The binder covered a surface made mostly of loops, with a short helical stretch and several cysteines, on a DUF1573 domain-containing protein from a Bacteroidia bacterium. It was a 63-residue minibinder that faced this surface mainly with its second and third helices. All structures and binding outcomes here were computed, and none was measured.

Target sequence: MVYTLLVILTPGCEKDDNPSENTEFSGQLTEHSECKNLEFISVREETPDTLSCVKYSFNDDKLVLKHINAGFNCCPDSLYVNASLNGDTIVIEEYETSMLCDCNCLYDLDIELKGIEAQKYHIKFVEPYVTNQEKIFFDINLENNGEGKFCVIRKGYPWGY

Starting binder: MAELLERAGRILEEVPLSDQQRSYLEGLVRRAIRSGGDPRVLERLRRFVDKAEAYLERKRAAQ

Predicted complex (target, then binder):
Amino acid sequence: MVYTLLVILTPGCEKDDNPSENTEFSGQLTEHSECKNLEFISVREETPDTLSCVKYSFNDDKLVLKHINAGFNCCPDSLYVNASLNGDTIVIEEYETSMLCDCNCLYDLDIELKGIEAQKYHIKFVEPYVTNQEKIFFDINLENNGEGKFCVIRKGYPWGY
Amino acid sequence: MAELLERAGRILEEVPLSDQQRSYLEGLVRRAIRSGGDPRVLERLRRFVDKAEAYLERKRAAQ
């Protein structure tokens, strides 16, 4: 059983690395909404608040993810993500920094990943308030289809409580 | 900071806030006072108060 050279290590065994200069894998949160639950005028949302969804779009070496209905505190100082590539699994960890209010809220996150190849991946999100509920974990095949959407049903608000 | 707190007080009295909106605004007011005007807290407070006042203006214009 191969004990897993994780993709984040290029195992440079030979001069025959197909890409002579690999674009380094990286990811960042590029934009996020305000707390959607605090709006004064109800805008009809395409995605109901009982679903948490990831839309993706791949072009060249960039994979853009939109996480719809991500759960965070109502008043974090900031939101950010850490993205990593473990083998063919992309892991997106979602974080908030201090300044906690007595409430939680739904946000939309725009995430950009660079250094993505046109191949199959597993996508896994690690969310701060998701306990005892379905996690966002799904497969994509960027060889054939550069766009798609995956959703899970979420009970309770915020997720896990 | 005094002006913003007065506006927040007016919003609390005049806008039919949801429970979540009220808890949020009251929390920011408490934090603004406790911190002596932390700029990050004041910026959030200003954004919320601005939106609430815009809502009141639209509601009054529709009457």
């Amino acid at each position: 059983m191969v004990y897993t050279l994780l993709v984040i290590l290029t195992p440079g065994c030979e001069k025959d690395d197909n890409p002579s200069e690999n674009t380094e894998f990286s990811g960042q949160l590029t934009e996020h909404s305000e707390c959607k639950n605090l709006e004064f005028i109800s805008v009809r949302e395409e995605t109901p608040d009982t679903l948490s969804c990831v839309k993706y779009s791949f072009n060249d070496d960039k994979l853009v993810l939109k996480h719809i209905n991500a759960g965070f505190n109502c008043c974090p100082d900031s939101l950010y993500v850490n993205a990593s590539l473990n083998g063919d699994t992309i892991v997106i960890e979602e974080y908030e920094t201090s300044m906690l209010c007595d409430c939680n809220c739904l946000y939309d996150l725009d995430i950009e990943l660079k250094g993505i190849e046109a191949q199959k991946y597993h996508i896994k999100f690690v969310e701060p308030y998701v306990t005892n509920q379905e996690k966002i974990f799904f497969d994509i095949n960027l060889e054939n289809n550069g766009e798609g959407k995956f959703c899970v049903i979420r009970k309770g608000y915020p997720w896990g409580y | 900071m005094a002006e913003l707190l007065e506006r927040a007080g007016r919003i609390l009295e005049e806008v039919p806030l949801s429970d979540q909106q009220r808890s949020y605004l009251e929390g920011l007011v408490r934090r603004a006072i406790r911190s002596g005007g932390d700029p990050r807290v004041l910026e959030r407070l200003r954004r919320f108060v601005d939106k609430a006042e815009a809502y009141l203006e639209r509601k009054r214009a529709a009457q």

Each step mutated the parent sequence, meaning the best design up to that point. All mutations were in the binder, and residues of the target are marked as such.

## Step 1: Y24N and A52S

Y24, in helix 2, lay against target L38, C74 and C101, while A52, in helix 3, touched target F40. Relative to the parent sequence, predicted binding deteriorated sharply. The variant could not be placed reliably on the target. Losing the aromatic ring was a plausible cause, although the serine may have contributed.

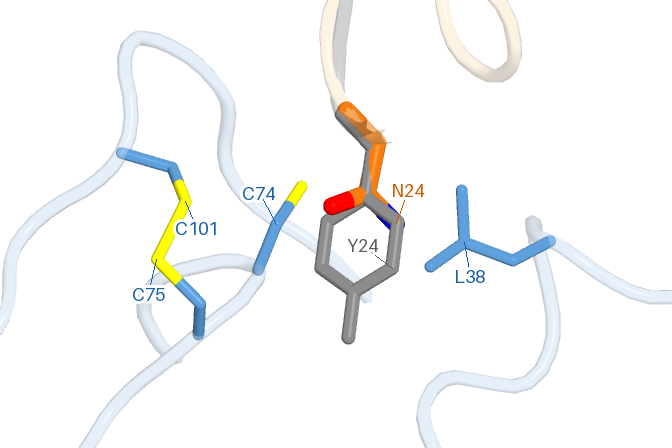
Y24N laid onto the parent's pose near target L38, C74, C75 and C101, with the old side chain gray, the new one orange and target residues blue. Throughout, dashed lines are the polar contacts of just the one model drawn; only those that persist from model to model count as bonds in the text.

## Step 2: Q21Y

Q21, in helix 2, hydrogen-bonded to the backbone of target L38 and E39 and rested against target L38 and F40. With tyrosine there, modelled binding went steeply downward, and no dependable pose emerged. A bulky, rigid ring probably could not reproduce the backbone bonds of the glutamine amide.

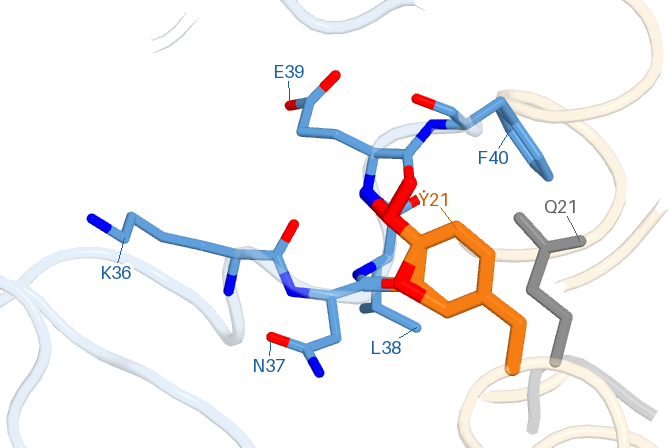
Q21Y beside target residues K36 through F40.

## Step 3: R31K and R44L

R31, in helix 2, hydrogen-bonded to the backbone of target L100 and touched target C101. R44, in helix 3, contacted target C75 and M99 and bonded to the backbone of target P76. After the two mutations, predicted binding improved, and the variant became the parent sequence.

K31 only grazed target L100 and D102, and L44 sat against target C75. Leucine may have suited this nonpolar spot, but the sparser contacts did not explain the gain, and neither mutation was tested alone.

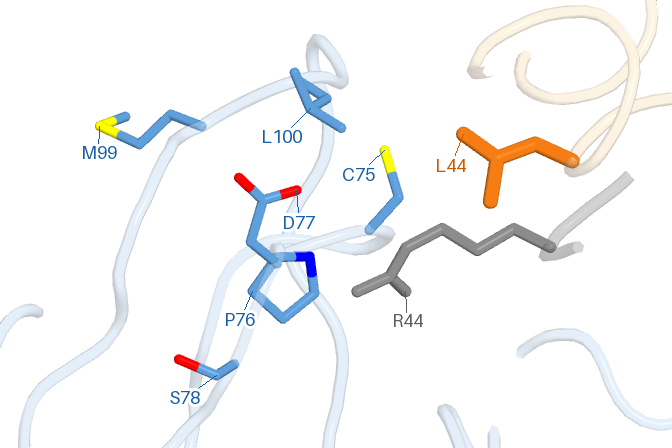
R44L with target C75, P76, D77, M99 and L100.

## Step 4: Q21S and K31E

Q21 held the backbone of target L38 and E39, whereas K31 brushed target L100 and D102. Computationally, the double mutant bound far less favorably than the parent sequence, and its position on the target was uncertain. Serine was probably too short to reach the backbone, and glutamate may have been repelled by target D102.

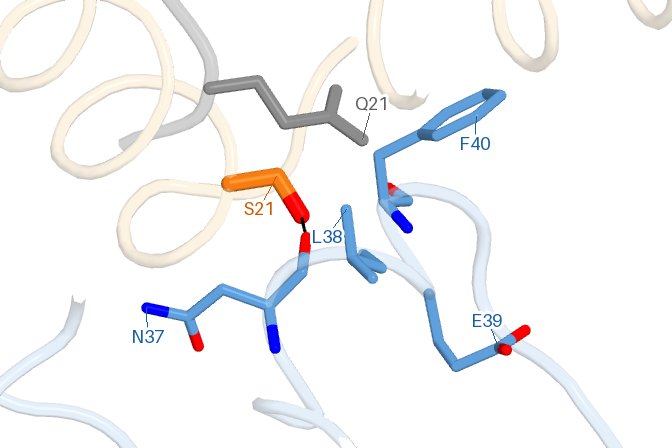
Q21S with target N37, L38, E39 and F40.

## Step 5: Q21N and F48G

Q21, besides making its backbone bonds, shared target F40 with F48 of helix 3. The model suggested that mutating both left affinity much lower. It gave no trustworthy pose. Asparagine kept the amide on a shorter arm, while glycine removed a ring and tends to destabilize helices, so either could have been responsible.

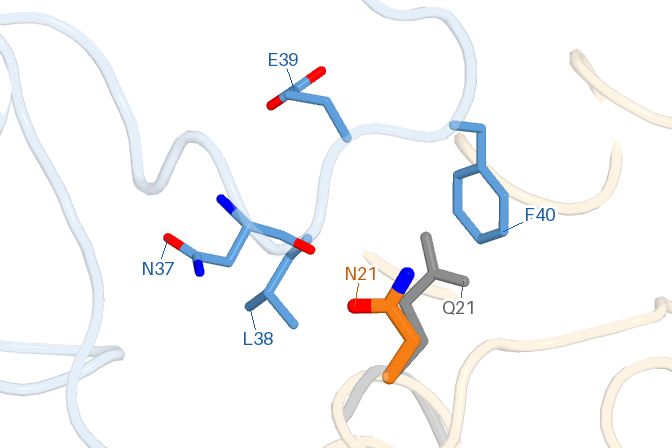
Q21N laid onto the parent's pose beside target N37, L38, E39 and F40.

## Step 6: F48E

F48, which leaned on target F40, was now mutated alone. Against the target, the variant was predicted to perform far worse than the parent sequence. No reliable complex was obtained, but the likely cost was replacing a hydrophobic ring with a charge beside a nonpolar patch.

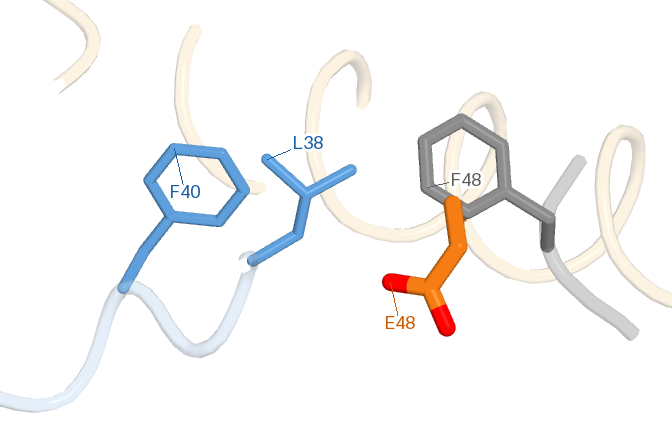
F48E next to target L38 and F40.

## Step 7: Q20F

Q20, in helix 2, touched target N37 and hydrogen-bonded to the backbone of target N104. Relative to the parent sequence, computed binding improved, and Q20F was carried forward.

F20 lay against target N37, L38 and C74, while the binder's Y24 exchanged its contact with target C101 for one with target C75. Covering the nonpolar leucine and cysteine apparently outweighed the lost hydrogen bond.

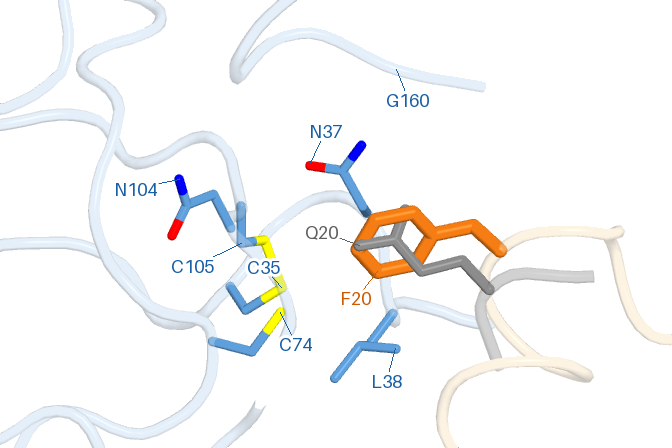
Q20F among target C35, N37, L38, C74 and N104.

## Step 8: V15T and D50E

V15, in a loop, made only glancing contact with target F40, and D50, in helix 3, had no lasting partner on the target. Predicted binding moved in neither direction, so the parent sequence stayed. T15 still skimmed target F40 and E50 remained unengaged, which suggested that both conservative changes were too peripheral to matter.

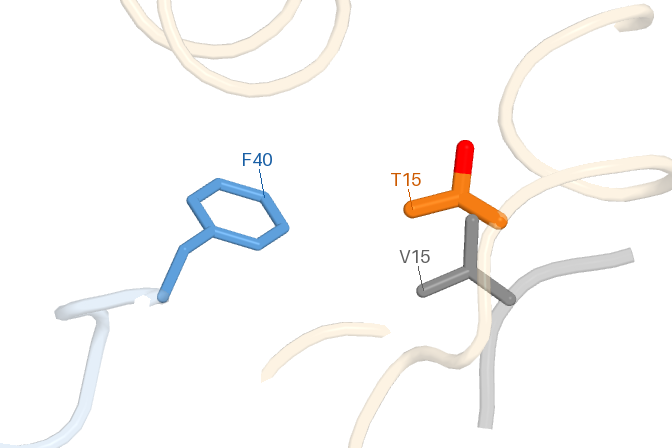
V15T near target F40.

## Step 9: Y55R

Y55, in helix 3, rested on target F40. After the mutation, modelled binding was reduced. R55 reached the same residue, so the contacts alone did not explain the loss. A flexible, charged side chain may have made a poorer cover for the phenyl ring.

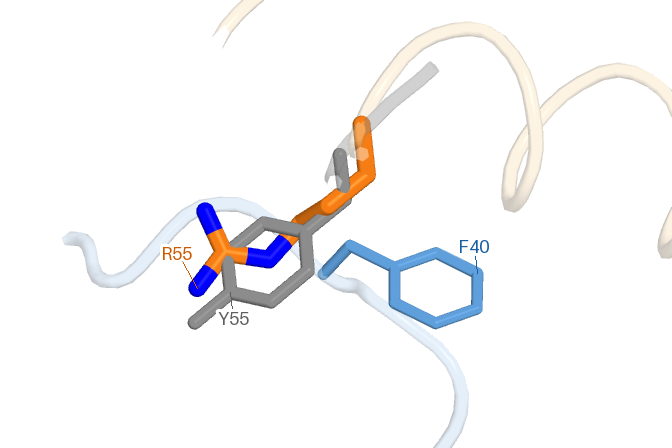
Y55R beside target F40.

## Step 10: F48L and Y55I

In the current parent sequence, F48 touched target L38 and F40, and Y55 touched target F40. Computationally, the binder carrying both mutations compared very unfavorably with its parent.

L48 and I55 both met target F40, and the binder's F20 gained target C35, but position 48 no longer reached target L38. The smaller leucine may have underfilled that space, although this step did not separate the mutations.

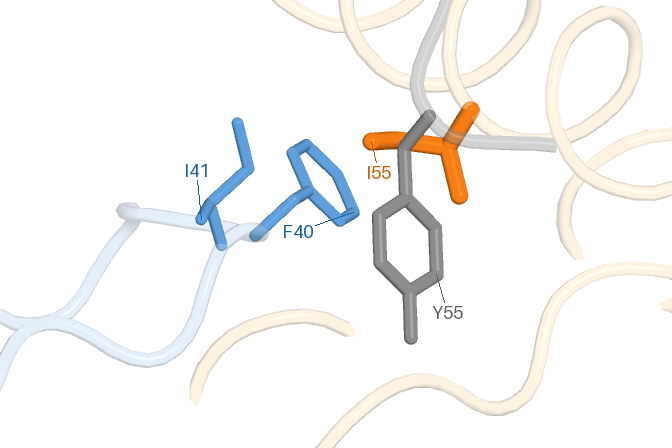
Y55I with target F40 and I41.

## Step 11: F48L and A52D

F48 spanned target L38 and F40, and A52 sat against target F40 one helical turn along. This pair appeared to leave predicted affinity far lower.

L48 made no persistent contact, and D52 lay against target F40. Elsewhere, L44 lost target L100 and K51 lost a salt bridge to target E34, though F20 gained target C35 and K31 bonded to the backbone of target L100. A carboxylate against a phenyl ring was probably costly, and the shorter reach at position 48 may have been too.

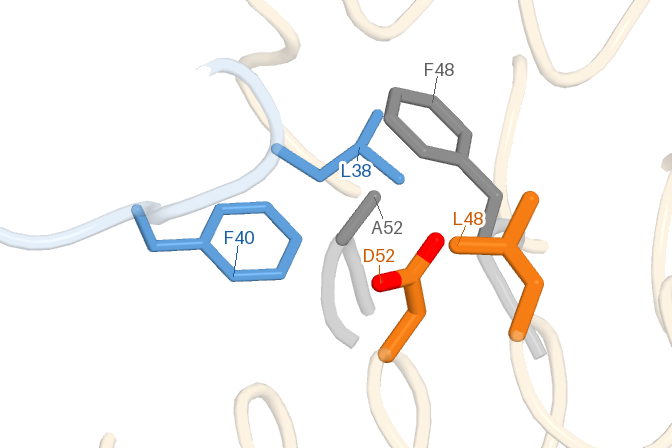
F48L and A52D with target L38 and F40.

## Step 12: F20E and K31R

F20 covered target N37, L38 and C74, and K31 in this parent formed a salt bridge with target D102. The variant performed worse than the parent sequence in the binding prediction.

E20 kept only a hydrogen bond to target N37, and R31 bonded to the backbone of target L100 instead of making the salt bridge. The binder's K51 paired with target E39 and its R58 touched target I41. Lost nonpolar cover at position 20 would agree with step 7, but K31R could also have mattered.

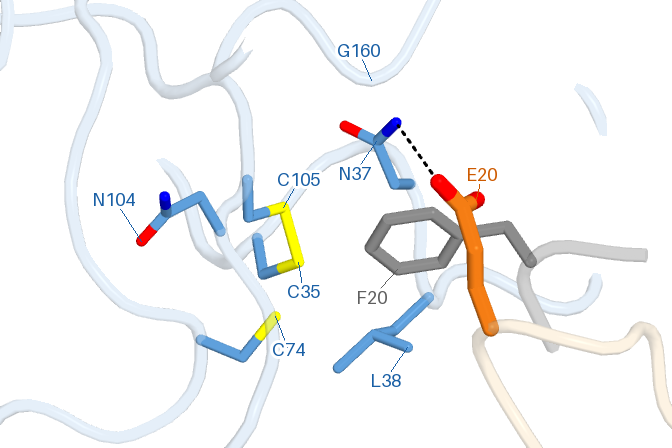
F20E among target C35, N37, L38, C74 and N104.

## Step 13: R40A and L44M

R40, in helix 3, lay against target L100, and L44 touched target C75 and L100. Relative to the parent sequence, expected binding deteriorated. A40 fell out of steady contact and M44 retained only target C75. Both positions had let go of target L100, a likely reason for the decline.

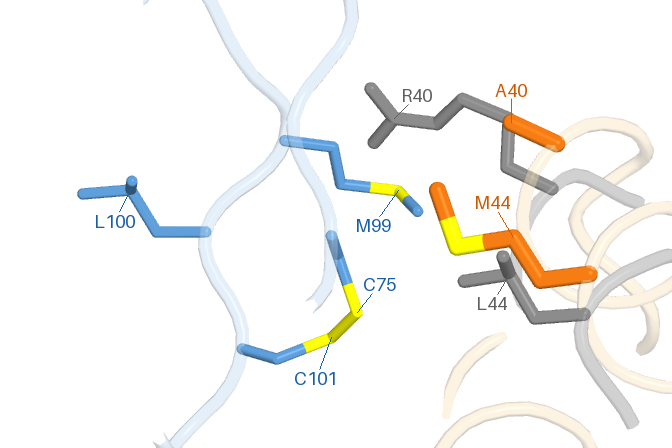
L44M and R40A with target C75, M99, L100 and C101.

## Step 14: Y24T and Y55W

Y24 stretched across target L38, C74 and C75, while Y55 met target F40. The predicted direction for binding was strongly downward.

T24 reached only target L38, W55 stayed on target F40, and K31 picked up contact with target L100. Uncovering the two cysteines seemed the likelier cause. As in step 1, however, the loss of Y24 came with a second mutation.

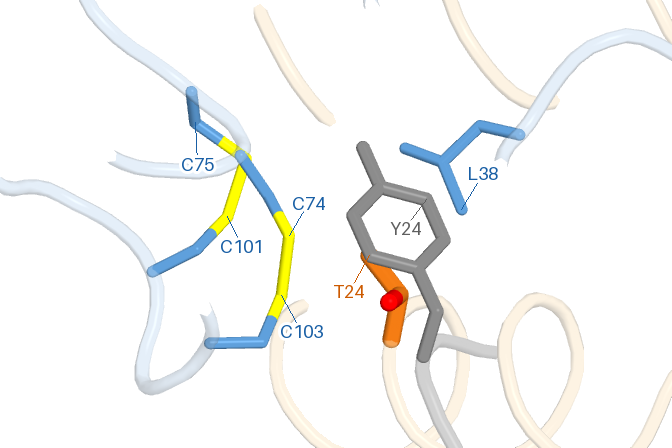
Y24T with target L38, C74, C75, C101 and C103.

## Step 15: V15T

V15, at the fringe of target F40, was mutated alone this time. Computed binding was essentially unchanged, and the parent sequence was kept. T15 touched target F40 just as lightly, and F20 added a contact with target C35. As in step 8, this edge position seemed to tolerate a polar residue of similar shape.

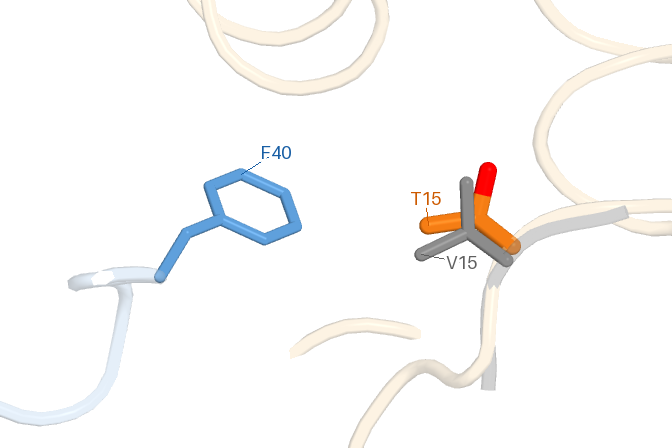
V15T alongside target F40.

## Step 16: L44Y and Y55I

L44 contacted target C75 and L100, and Y55 lay on target F40. Computationally, this binder bound more favorably than the parent sequence and replaced it.

Y44 kept both contacts and added a hydrogen bond to the backbone of target D77, while I55 remained on target F40. The new bond was a plausible source of the gain, though neither mutation was isolated. Since isoleucine was acceptable here, F48L became the stronger suspect in step 10.

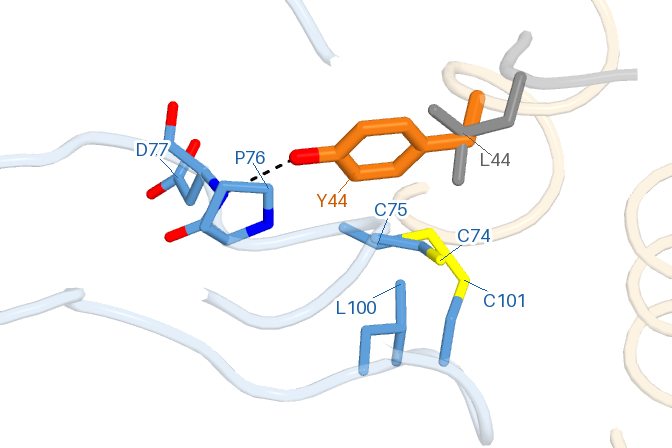
L44Y with target C75, P76, D77 and L100.

## Step 17: R58I

R58, late in helix 3, scarcely reached target I41. The mutation seemed to leave modelled affinity about where it was, and it was not kept. I58 had no stable contact with the target, so the arginine had probably contributed little.

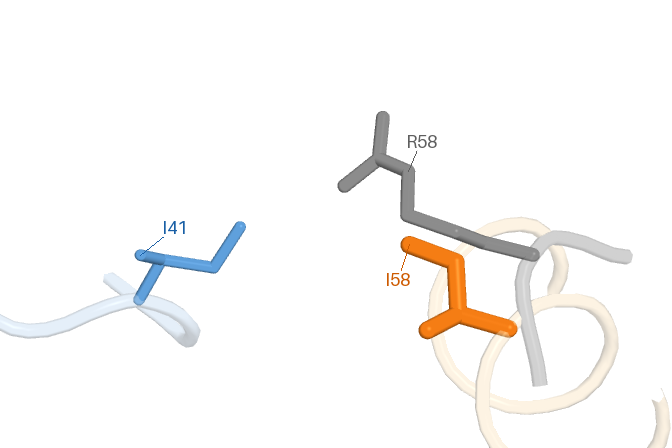
R58I near target I41.

## Step 18: Q21V and Y44F

Q21 bonded to the backbone of target L38 and E39 and touched target L38 and F40. Y44 bonded to the backbone of target D77 and touched target C75 and L100. Against the target, the variant was predicted to perform much worse than the parent sequence.

V21 contacted only target L38, and F44 lay on target C75, P76 and L100. The binder's L28 and K31 gained target C101 and L100, respectively, while its V41 lost target L100 and its K51 lost target F40. Neither new side chain could hydrogen-bond, which probably explained the drop, although the share of each was unknown.

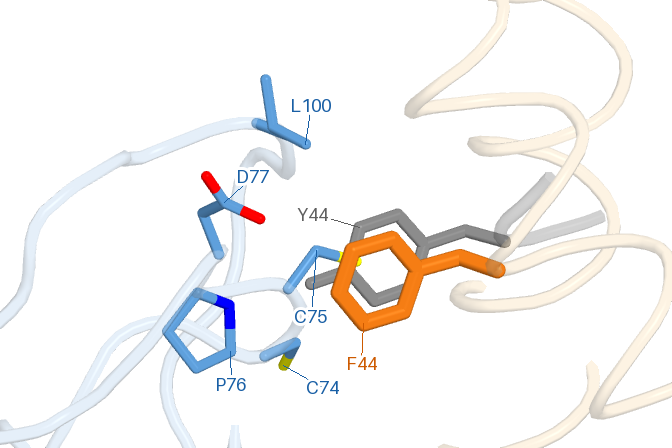
Y44F with target C74, C75, P76, D77 and L100.

## The resulting design

The best design came from step 16 and carried Q20F, R31K, R44Y and Y55I relative to the start. It was predicted to bind far better than the starting binder, with a confidently modelled interface.

Final binder: MAELLERAGRILEEVPLSDFQRSYLEGLVRKAIRSGGDPRVLEYLRRFVDKAEAILERKRAAQ

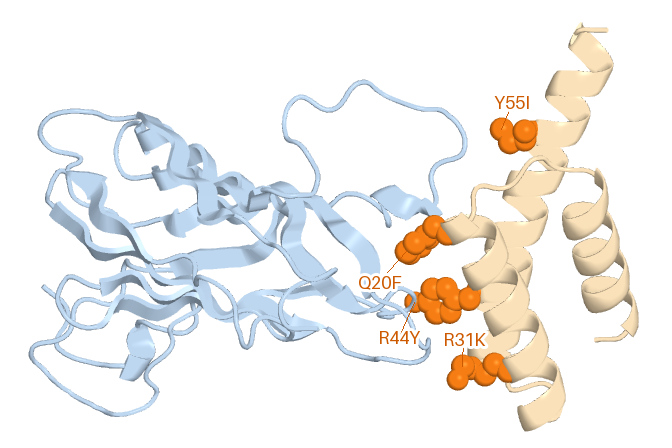
The final complex, with the target pale blue, the binder pale orange and side chains that differ from the start as orange spheres.

## What the predictions favored

On helix 2, the predictions favored aromatic rings around a glutamine: F20 and Y24 over target L38 and C74, and Q21 bonded to the backbone of target L38 and E39. Every variant that replaced Q21 or Y24 was predicted to bind far worse, although only Q21Y was tested alone.

On helix 3, they favored a nonpolar surround for target F40, with phenylalanine at binder position 48, a small alanine at 52, and isoleucine or tyrosine at 55. At position 44, the best design used tyrosine to cover target C75 and L100 while bonding to the backbone of target D77. Its R40 and V41 also met target L100, and its K31 and K51 formed salt bridges with target D102 and E34, though none of these was tested separately. Binder positions 15, 50 and 58 were indifferent to the mutations tried.

The predictions argued against charged residues at binder positions 48 and 55 and, less directly, at 20 and 52. They also disfavored smaller side chains at 24 and 48, and variants that gave up the backbone hydrogen bonds made by Q21.